# Antibody Fv design against a Limnobaculum DUF2635 protein

The target is a DUF2635 domain-containing protein from Limnobaculum, possibly just one domain of it.

Target sequence: MTTLLVKARAGLKIPLEHNPKKYITTEPVPVESSAYYRRAVKDGDLVLCQPESTKTVNEPVPGEPTHEESTPTVNRGKAK

The site combines a helical stretch carrying target R38, R39, K42 and D43 with strand residues such as target L4 and L48 and their neighboring loops. The binder is an antibody Fv whose residues are labeled heavy or light and numbered sequentially along each chain.

Starting design: VH: EVQLQESGAELMKPGASVKISCKATGYSLLYHILEWIKQRPGHSLEWIGEILALNNLKYYNEKVKGKVTFTADASSNTAYMQLSSLTSEDSAVYYCARYDRNGDYWGQGTTLTVSS VL: DIELTQSPATLSVTPGDSVSLSCRASQSVGGYLHWYQQKSHESPRLLIKYKGGKISGIPSRFSGSGSGTDFTLSINSVETEDFGVYFCQQDYSLQTTFGGGTKLDIK

Structure prediction before any mutation:
């Protein structure tokens, strides 16, 4: 099973393929490398993320509480 | 500005191997899907596959399984497509291409001629 | 694989004519059908992403319509720069495919 690690482009919410009540937003999530997600990546609605290395910039080991405020997300879904 | 520059034309004999390059400028190859497309003279476009360099993931058209290998070099921001066991059916123009929300970007095409 | 059948294979017109190019899919592709233009000795260029969605810088005389299995590219008042080959493409499935092309020729 091939997966991609993705997050939404700033200002977007992208529905999960098989659960449209949930969205990909600012936090990277693993998704199946389906046509749905690959189209969203090609369109620039989803951004590819590097596993583990996206957290290596002077951050503590796993388990650190995150205190950063979430950026506002637009409940827009994929419109293209 | 985004540009894709492909390597020059190749004249090859049957049974040989060739490696075509696609150098990206204006963006990081790691973070965007790169497509490879074949066009034989007088024929339509044929999707060869794509590489997701950041994830080291490669997807191939089932028709080219075993003939084509994709690689990428992040330090030179260059993608490669290797074709093996060349036949006359491999004579074509080969494009690399990338998409975004605003359109597409294509290399200029690499002409490969395979003749006995 | 999803087959895309384009018709006609060649369309000969005079500048100023309005034309429609057909693309028919062997199964539904939803809205995930796209149109490309390729002029002689050039790389292809995306004209329409999704049926009817236009790319920045593409003249307003180009439009796309249709859904499911039947799609149309329309060119209102063809200009001399429009001659070339037009391809449809689907990325509904993981195995992306292109149609055979329609050549737009001067009459």
């Amino acid at each position: 099973m091939t997966t991609l690690l993705v997050k939404a482009r700033a200002g977007l919410k992208i529905p999960l393929e098989h659960n449209p009540k949930k969205y990909i937003t600012t936090e990277p999530v693993p998704v199946e490398s389906s046509a749905y997600y690959r189209r969203a990546v090609k369109d620039g609605d989803l951004v590819l993320c590097q596993p583990e290395s996206t957290k290596t910039v002077n951050e503590p080991v796993p388990g650190e509480p995150t205190h950063e405020e979430s950026t506002p997300t637009v409940n827009r879904g994929k419109a293209k | 500005e985004v540009q894709l520059q492909e390597s020059g034309a190749e004249l090859m004999k049957p049974g040989a191997s060739v490696k075509i390059s696609c150098k990206a400028t204006g963006y990081s190859l790691l973070y965007h899907i790169l497509e490879w497309i074949k066009q034989r003279p007088g024929h339509s476009l044929e999707w060869i596959g794509e590489i997701l360099a950041l994830n080291n993931l490669k997807y191939y058209n089932e028709k080219v399984k075993g003939k084509v290998t994709f690689t990428a070099d992040a330090s030179s921001n260059t993608a490669y497509m290797q074709l093996s066991s060349l036949t006359s059916e491999d004579s074509a123009v080969y494009y690399c291409a990338r998409y975004d929300r605003n359109g597409d970007y294509w290399g200029q095409g690499t002409t490969l001629t395979v003749s006995s | 694989d999803i087959e895309l059948t384009q018709s006609p294979a060649t369309l000969s017109v005079t500048p100023g004519d309005s034309v429609s190019l057909s693309c028919r899919a062997s199964q539904s592709v939803g809205g995930y059908l796209h149109w490309y233009q390729q002029k002689s000795h050039e790389s292809p260029r995306l004209l329409i992403k999704y049926k009817g969605g236009k790319i920045s810088g593409i003249p307003s005389r180009f439009s796309g319509s249709g859904s499911g299995t039947d799609f149309t590219l329309s060119i209102n008042s063809v200009e001399t720069e429009d001659f070339g080959v037009y391809f449809c493409q689907q990325d509904y499935s993981l195995q992306t495919t292109f149609g055979g092309g329609t050549k737009l020729d001067i009459k």

All structures and binding outcomes here are predictions, with no affinity measurements behind them. Each mutant is made from and compared with the reference, the best design so far.

## 1. Heavy S28N

Heavy S28N leaves predicted binding about the same and is not kept. Neither serine nor asparagine makes a lasting target contact from this CDR-H1 position. Elsewhere, heavy Y99 settles against target K42 without evident benefit.

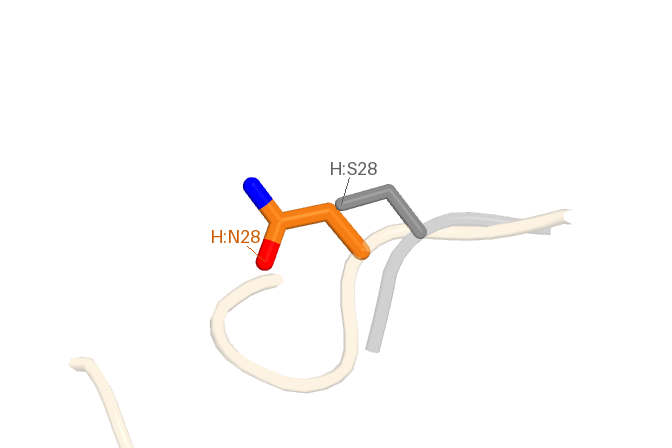
Heavy S28N has no target residue near enough to draw; close-ups show the old side chain in gray, the new one in orange and any target residues in blue. Throughout, dashed lines are the polar contacts of just the one model drawn; the text counts only contacts that most of the models share.

## 2. Heavy E35K

Heavy E35K is predicted to weaken binding greatly, so the glutamate stays. In the reference, this CDR-H1 residue forms a salt bridge with target K42. The mutant cannot be placed reliably on the target, probably because lysine turns that attraction into repulsion between positive charges.

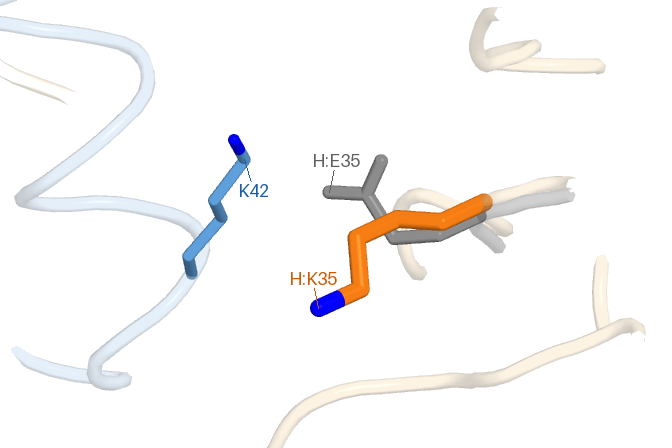
Heavy E35K is shown with target K42.

## 3. Light K49E

Light K49E severely underperforms in silico and is discarded. Although it belongs to the framework, the original lysine makes a salt bridge with target D43. Glutamate would set one carboxylate against another, which may explain why no dependable complex emerges.

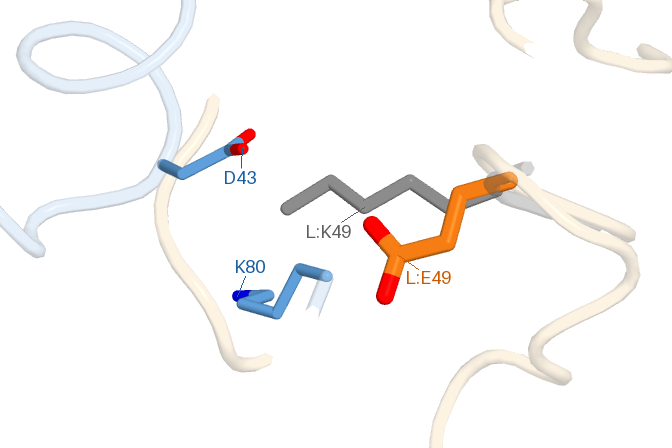
Light K49E is laid onto the reference pose, with target D43 and K80.

## 4. Light Y92F

Predicted binding holds level with light Y92F, and the reference stands. Both residues make a backbone hydrogen bond from CDR-L3 to target R39, suggesting that the tyrosine hydroxyl is dispensable. The Fv shifts and light Y32 meets target A79, to no clear advantage.

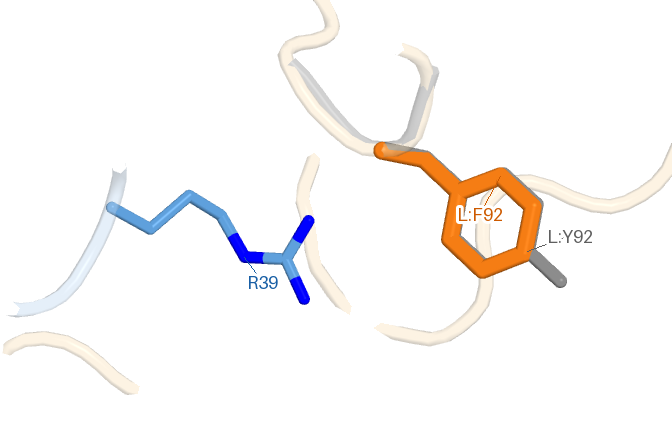
Light Y92F is shown with target R39, the old binder laid onto the new pose.

## 5. Heavy Y99F

Heavy Y99F is neutral in silico and is not carried forward. With or without its hydroxyl, this CDR-H3 ring only grazes target K42. The pose changes and light Y50 gains packing and a hydrogen bond with target D43, but no overall gain follows.

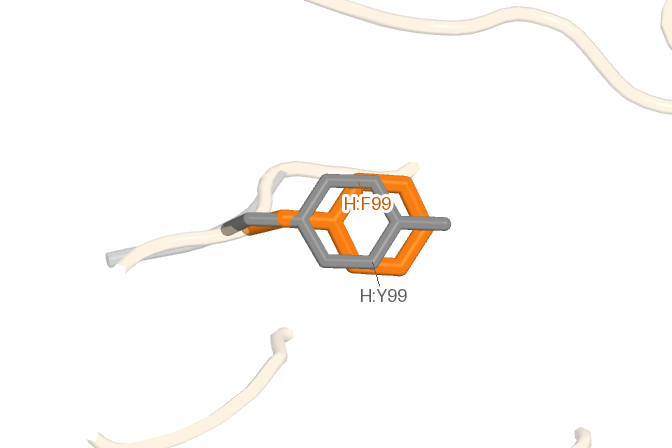
Heavy Y99F is shown in the new pose, with no target residue close enough to draw.

## 6. Light S93T

The light S93T replacement makes little difference to predicted binding, so serine remains. This CDR-L3 position only brushes target A35 before and after. Although the Fv moves, threonine's extra methyl group apparently finds little to rest against.

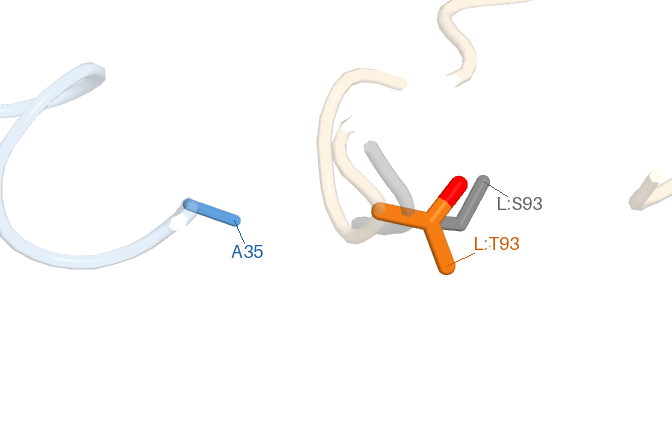
Light S93T appears in the new pose beside target A35.

## 7. Heavy I33E

Heavy I33E is predicted to diminish binding sharply and is dropped. The CDR-H1 isoleucine lies against target V41 and K42, whereas the mutant has no trustworthy pose. An acid might seem a natural partner for that lysine, but heavy E35 and E50 already pair with it. Another carboxylate probably crowds them with negative charge while sacrificing nonpolar packing.

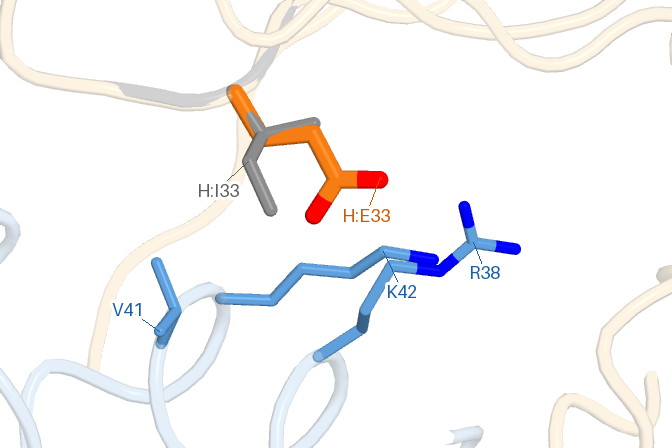
Heavy I33E is laid onto the reference pose, with target R38, V41 and K42.

## 8. Heavy L54F

Heavy L54F underperforms the reference in silico and is not kept. Leucine at this CDR-H2 position touches target L48, C49 and Q50, of which phenylalanine retains only Q50. Heavy L52 also loses target L4, and light L94 loses target S34. The larger, flat ring seems to fit this spot less well than a branched side chain.

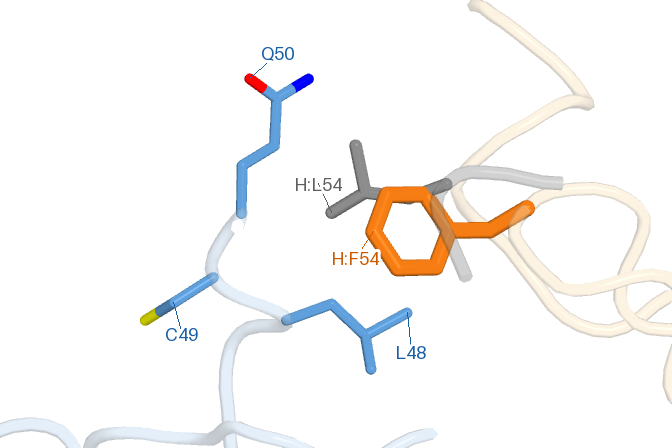
Heavy L54F is shown with target L48, C49 and Q50.

## 9. Heavy L52I

Heavy L52I is predicted to strengthen binding, and the mutant becomes the reference. This CDR-H2 side chain trades contact with target L4 for target L48. Heavy I33 gains packing against target R38 and heavy Y99 against target K42, while light L94 parts from target S34. Moving the branch point nearer the backbone preserves size and hydrophobicity, so the benefit plausibly comes from shape.

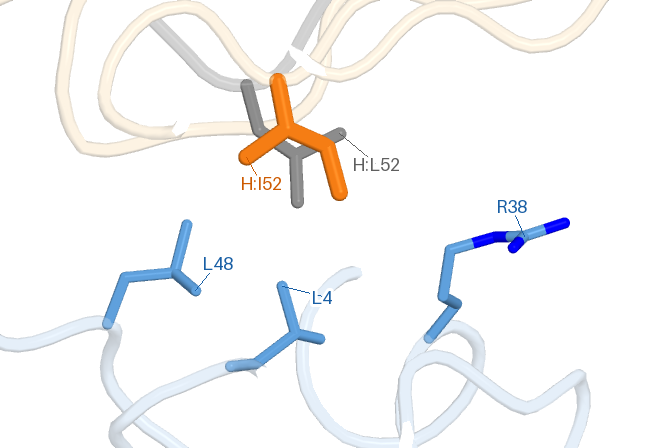
Heavy L52I is shown with target L4, R38 and L48.

## 10. Heavy D100G

With heavy D100G, predicted binding is essentially unchanged, and aspartate stays. Its CDR-H3 backbone hydrogen-bonds to the backbone of target K42, which glycine scarcely reaches. The pose shifts, and the main-chain bond between heavy R101 and target D43 also disappears. The contacts do not explain why these losses are tolerated.

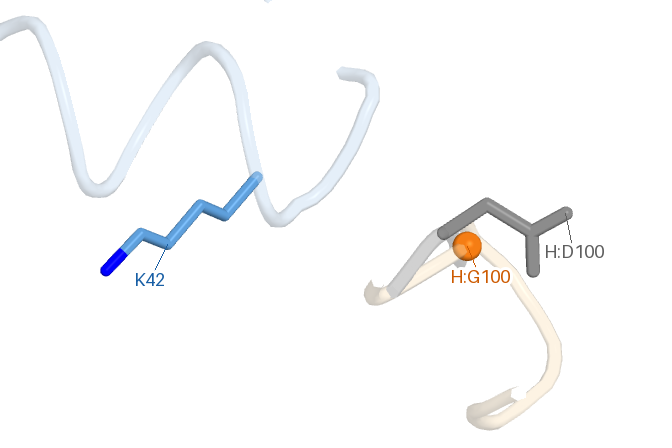
Heavy D100G appears in the new pose with target K42.

## 11. Heavy N55F

Heavy N55F is predicted to boost binding and joins heavy L52I in the reference. The CDR-H2 asparagine only skims target T3, L4 and L48, while phenylalanine nestles against target L4, L5, L48 and P51. The ring likely helps by burying a hydrophobic patch that the small polar amide leaves largely uncovered.

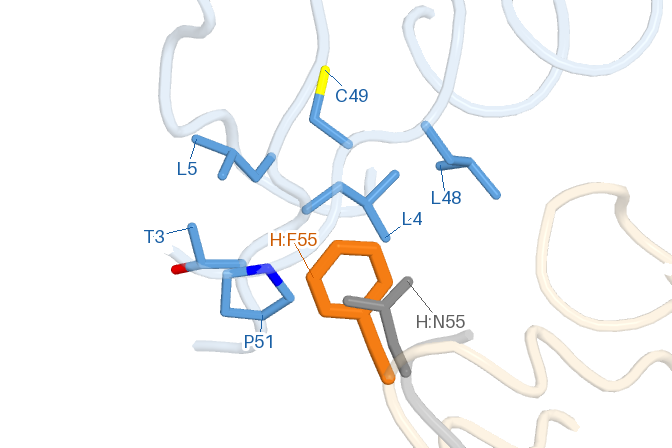
Heavy N55F is shown with target T3, L4, L5, L48, C49 and P51.

## 12. Light Y32F

Light Y32F roughly matches the reference in silico and is set aside. Either ring at this CDR-L1 position rests against target R39, so the contact appears to depend on the aromatic surface rather than the hydroxyl.

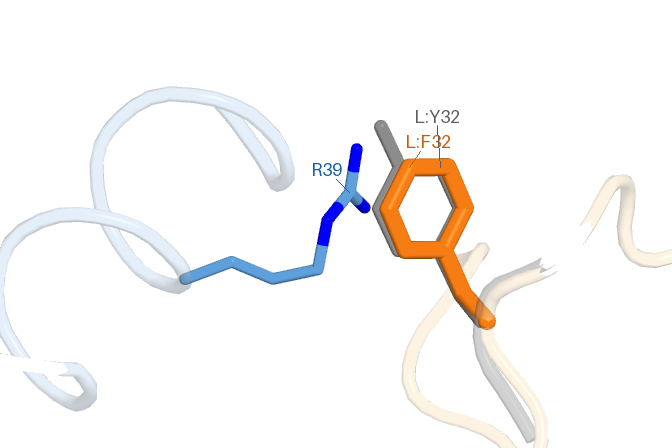
Light Y32F appears in the new pose with target R39.

## 13. Heavy S28N

On the current reference, heavy S28N has no appreciable effect on predicted binding and is not adopted. The pose moves, but neither polar side chain steadily engages the target, consistent with a position outside the interface.

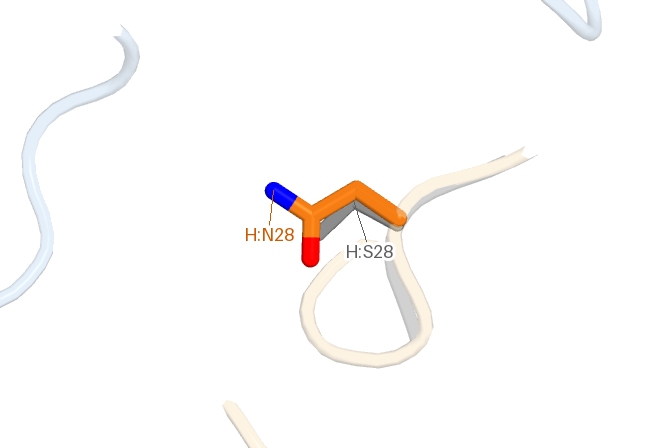
Heavy S28N is shown in the new pose, with no target residue near enough to draw.

## 14. Heavy R101K

Heavy R101K leaves predicted binding much as it is, so arginine is retained. Both CDR-H3 residues lie against target R9 and share a main-chain hydrogen bond with target D43. Lysine avoids the close approach of like charges at target R9, yet gains nothing evident, perhaps because it is still positive.

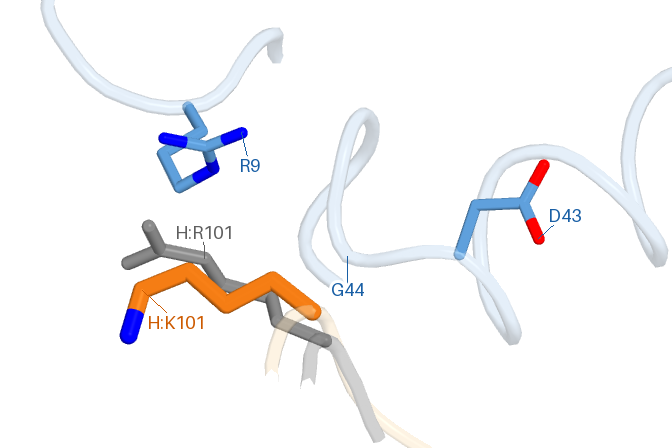
Heavy R101K is shown with target R9, D43 and G44.

## 15. Light L94D

Light L94D outperforms the reference in silico and is carried forward. In the reference, the CDR-L3 leucine rests against target S34 and A35. Aspartate instead hydrogen-bonds to the backbone of target A35 and forms a salt bridge with target R38. As the Fv shifts, heavy I52 picks up target R38 and heavy L54 loses target C49. A short acidic side chain probably suits this spot because it can engage both the backbone and the arginine.

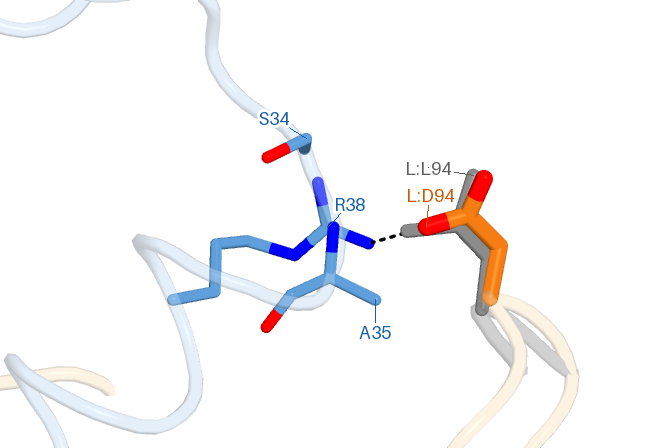
Light L94D appears in the new pose with target S34, A35 and R38.

## Final design

The best design combines heavy L52I/N55F with light L94D. It is predicted to bind far more strongly than the starting design, and its interface is modelled with confidence.

Final sequences: VH: EVQLQESGAELMKPGASVKISCKATGYSLLYHILEWIKQRPGHSLEWIGEIIALFNLKYYNEKVKGKVTFTADASSNTAYMQLSSLTSEDSAVYYCARYDRNGDYWGQGTTLTVSS VL: DIELTQSPATLSVTPGDSVSLSCRASQSVGGYLHWYQQKSHESPRLLIKYKGGKISGIPSRFSGSGSGTDFTLSINSVETEDFGVYFCQQDYSDQTTFGGGTKLDIK

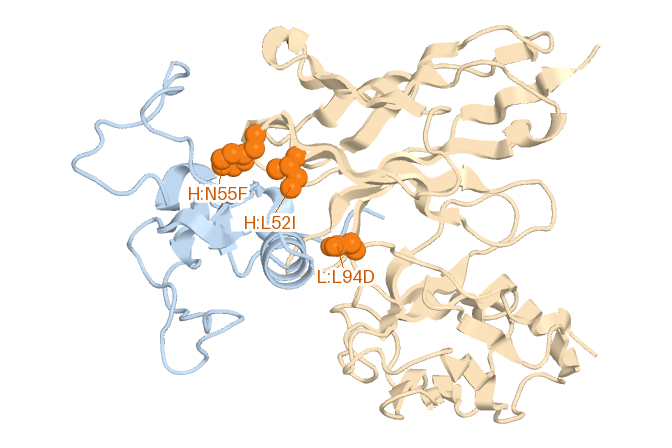
The whole final complex shows the target in pale blue, the binder in pale orange and the side chains that differ from the start as orange spheres.

## What this target wants from a binder

Along the helical stretch, the predictions favor complementary charges. Heavy E35 and E50 pair with target K42, heavy E50 and light D94 with target R38, and light K49 with target D43. Beside them, heavy I33 supplies nonpolar packing. Target R39 is held by an aromatic ring at light 32, either tyrosine or phenylalanine, and by backbone hydrogen bonds involving light D91 and Y92.

Over the strands, the predictions favor hydrophobic CDR-H2 side chains of particular shapes: isoleucine at heavy 52, leucine at heavy 54 and phenylalanine at heavy 55.

They argue against reversing the charge at heavy 35 or light 49, placing glutamate at heavy 33, or enlarging heavy 54 to phenylalanine. The replacements tried at heavy 28, 99, 100 and 101 and at light 32, 92 and 93 are tolerated but bring no predicted gain.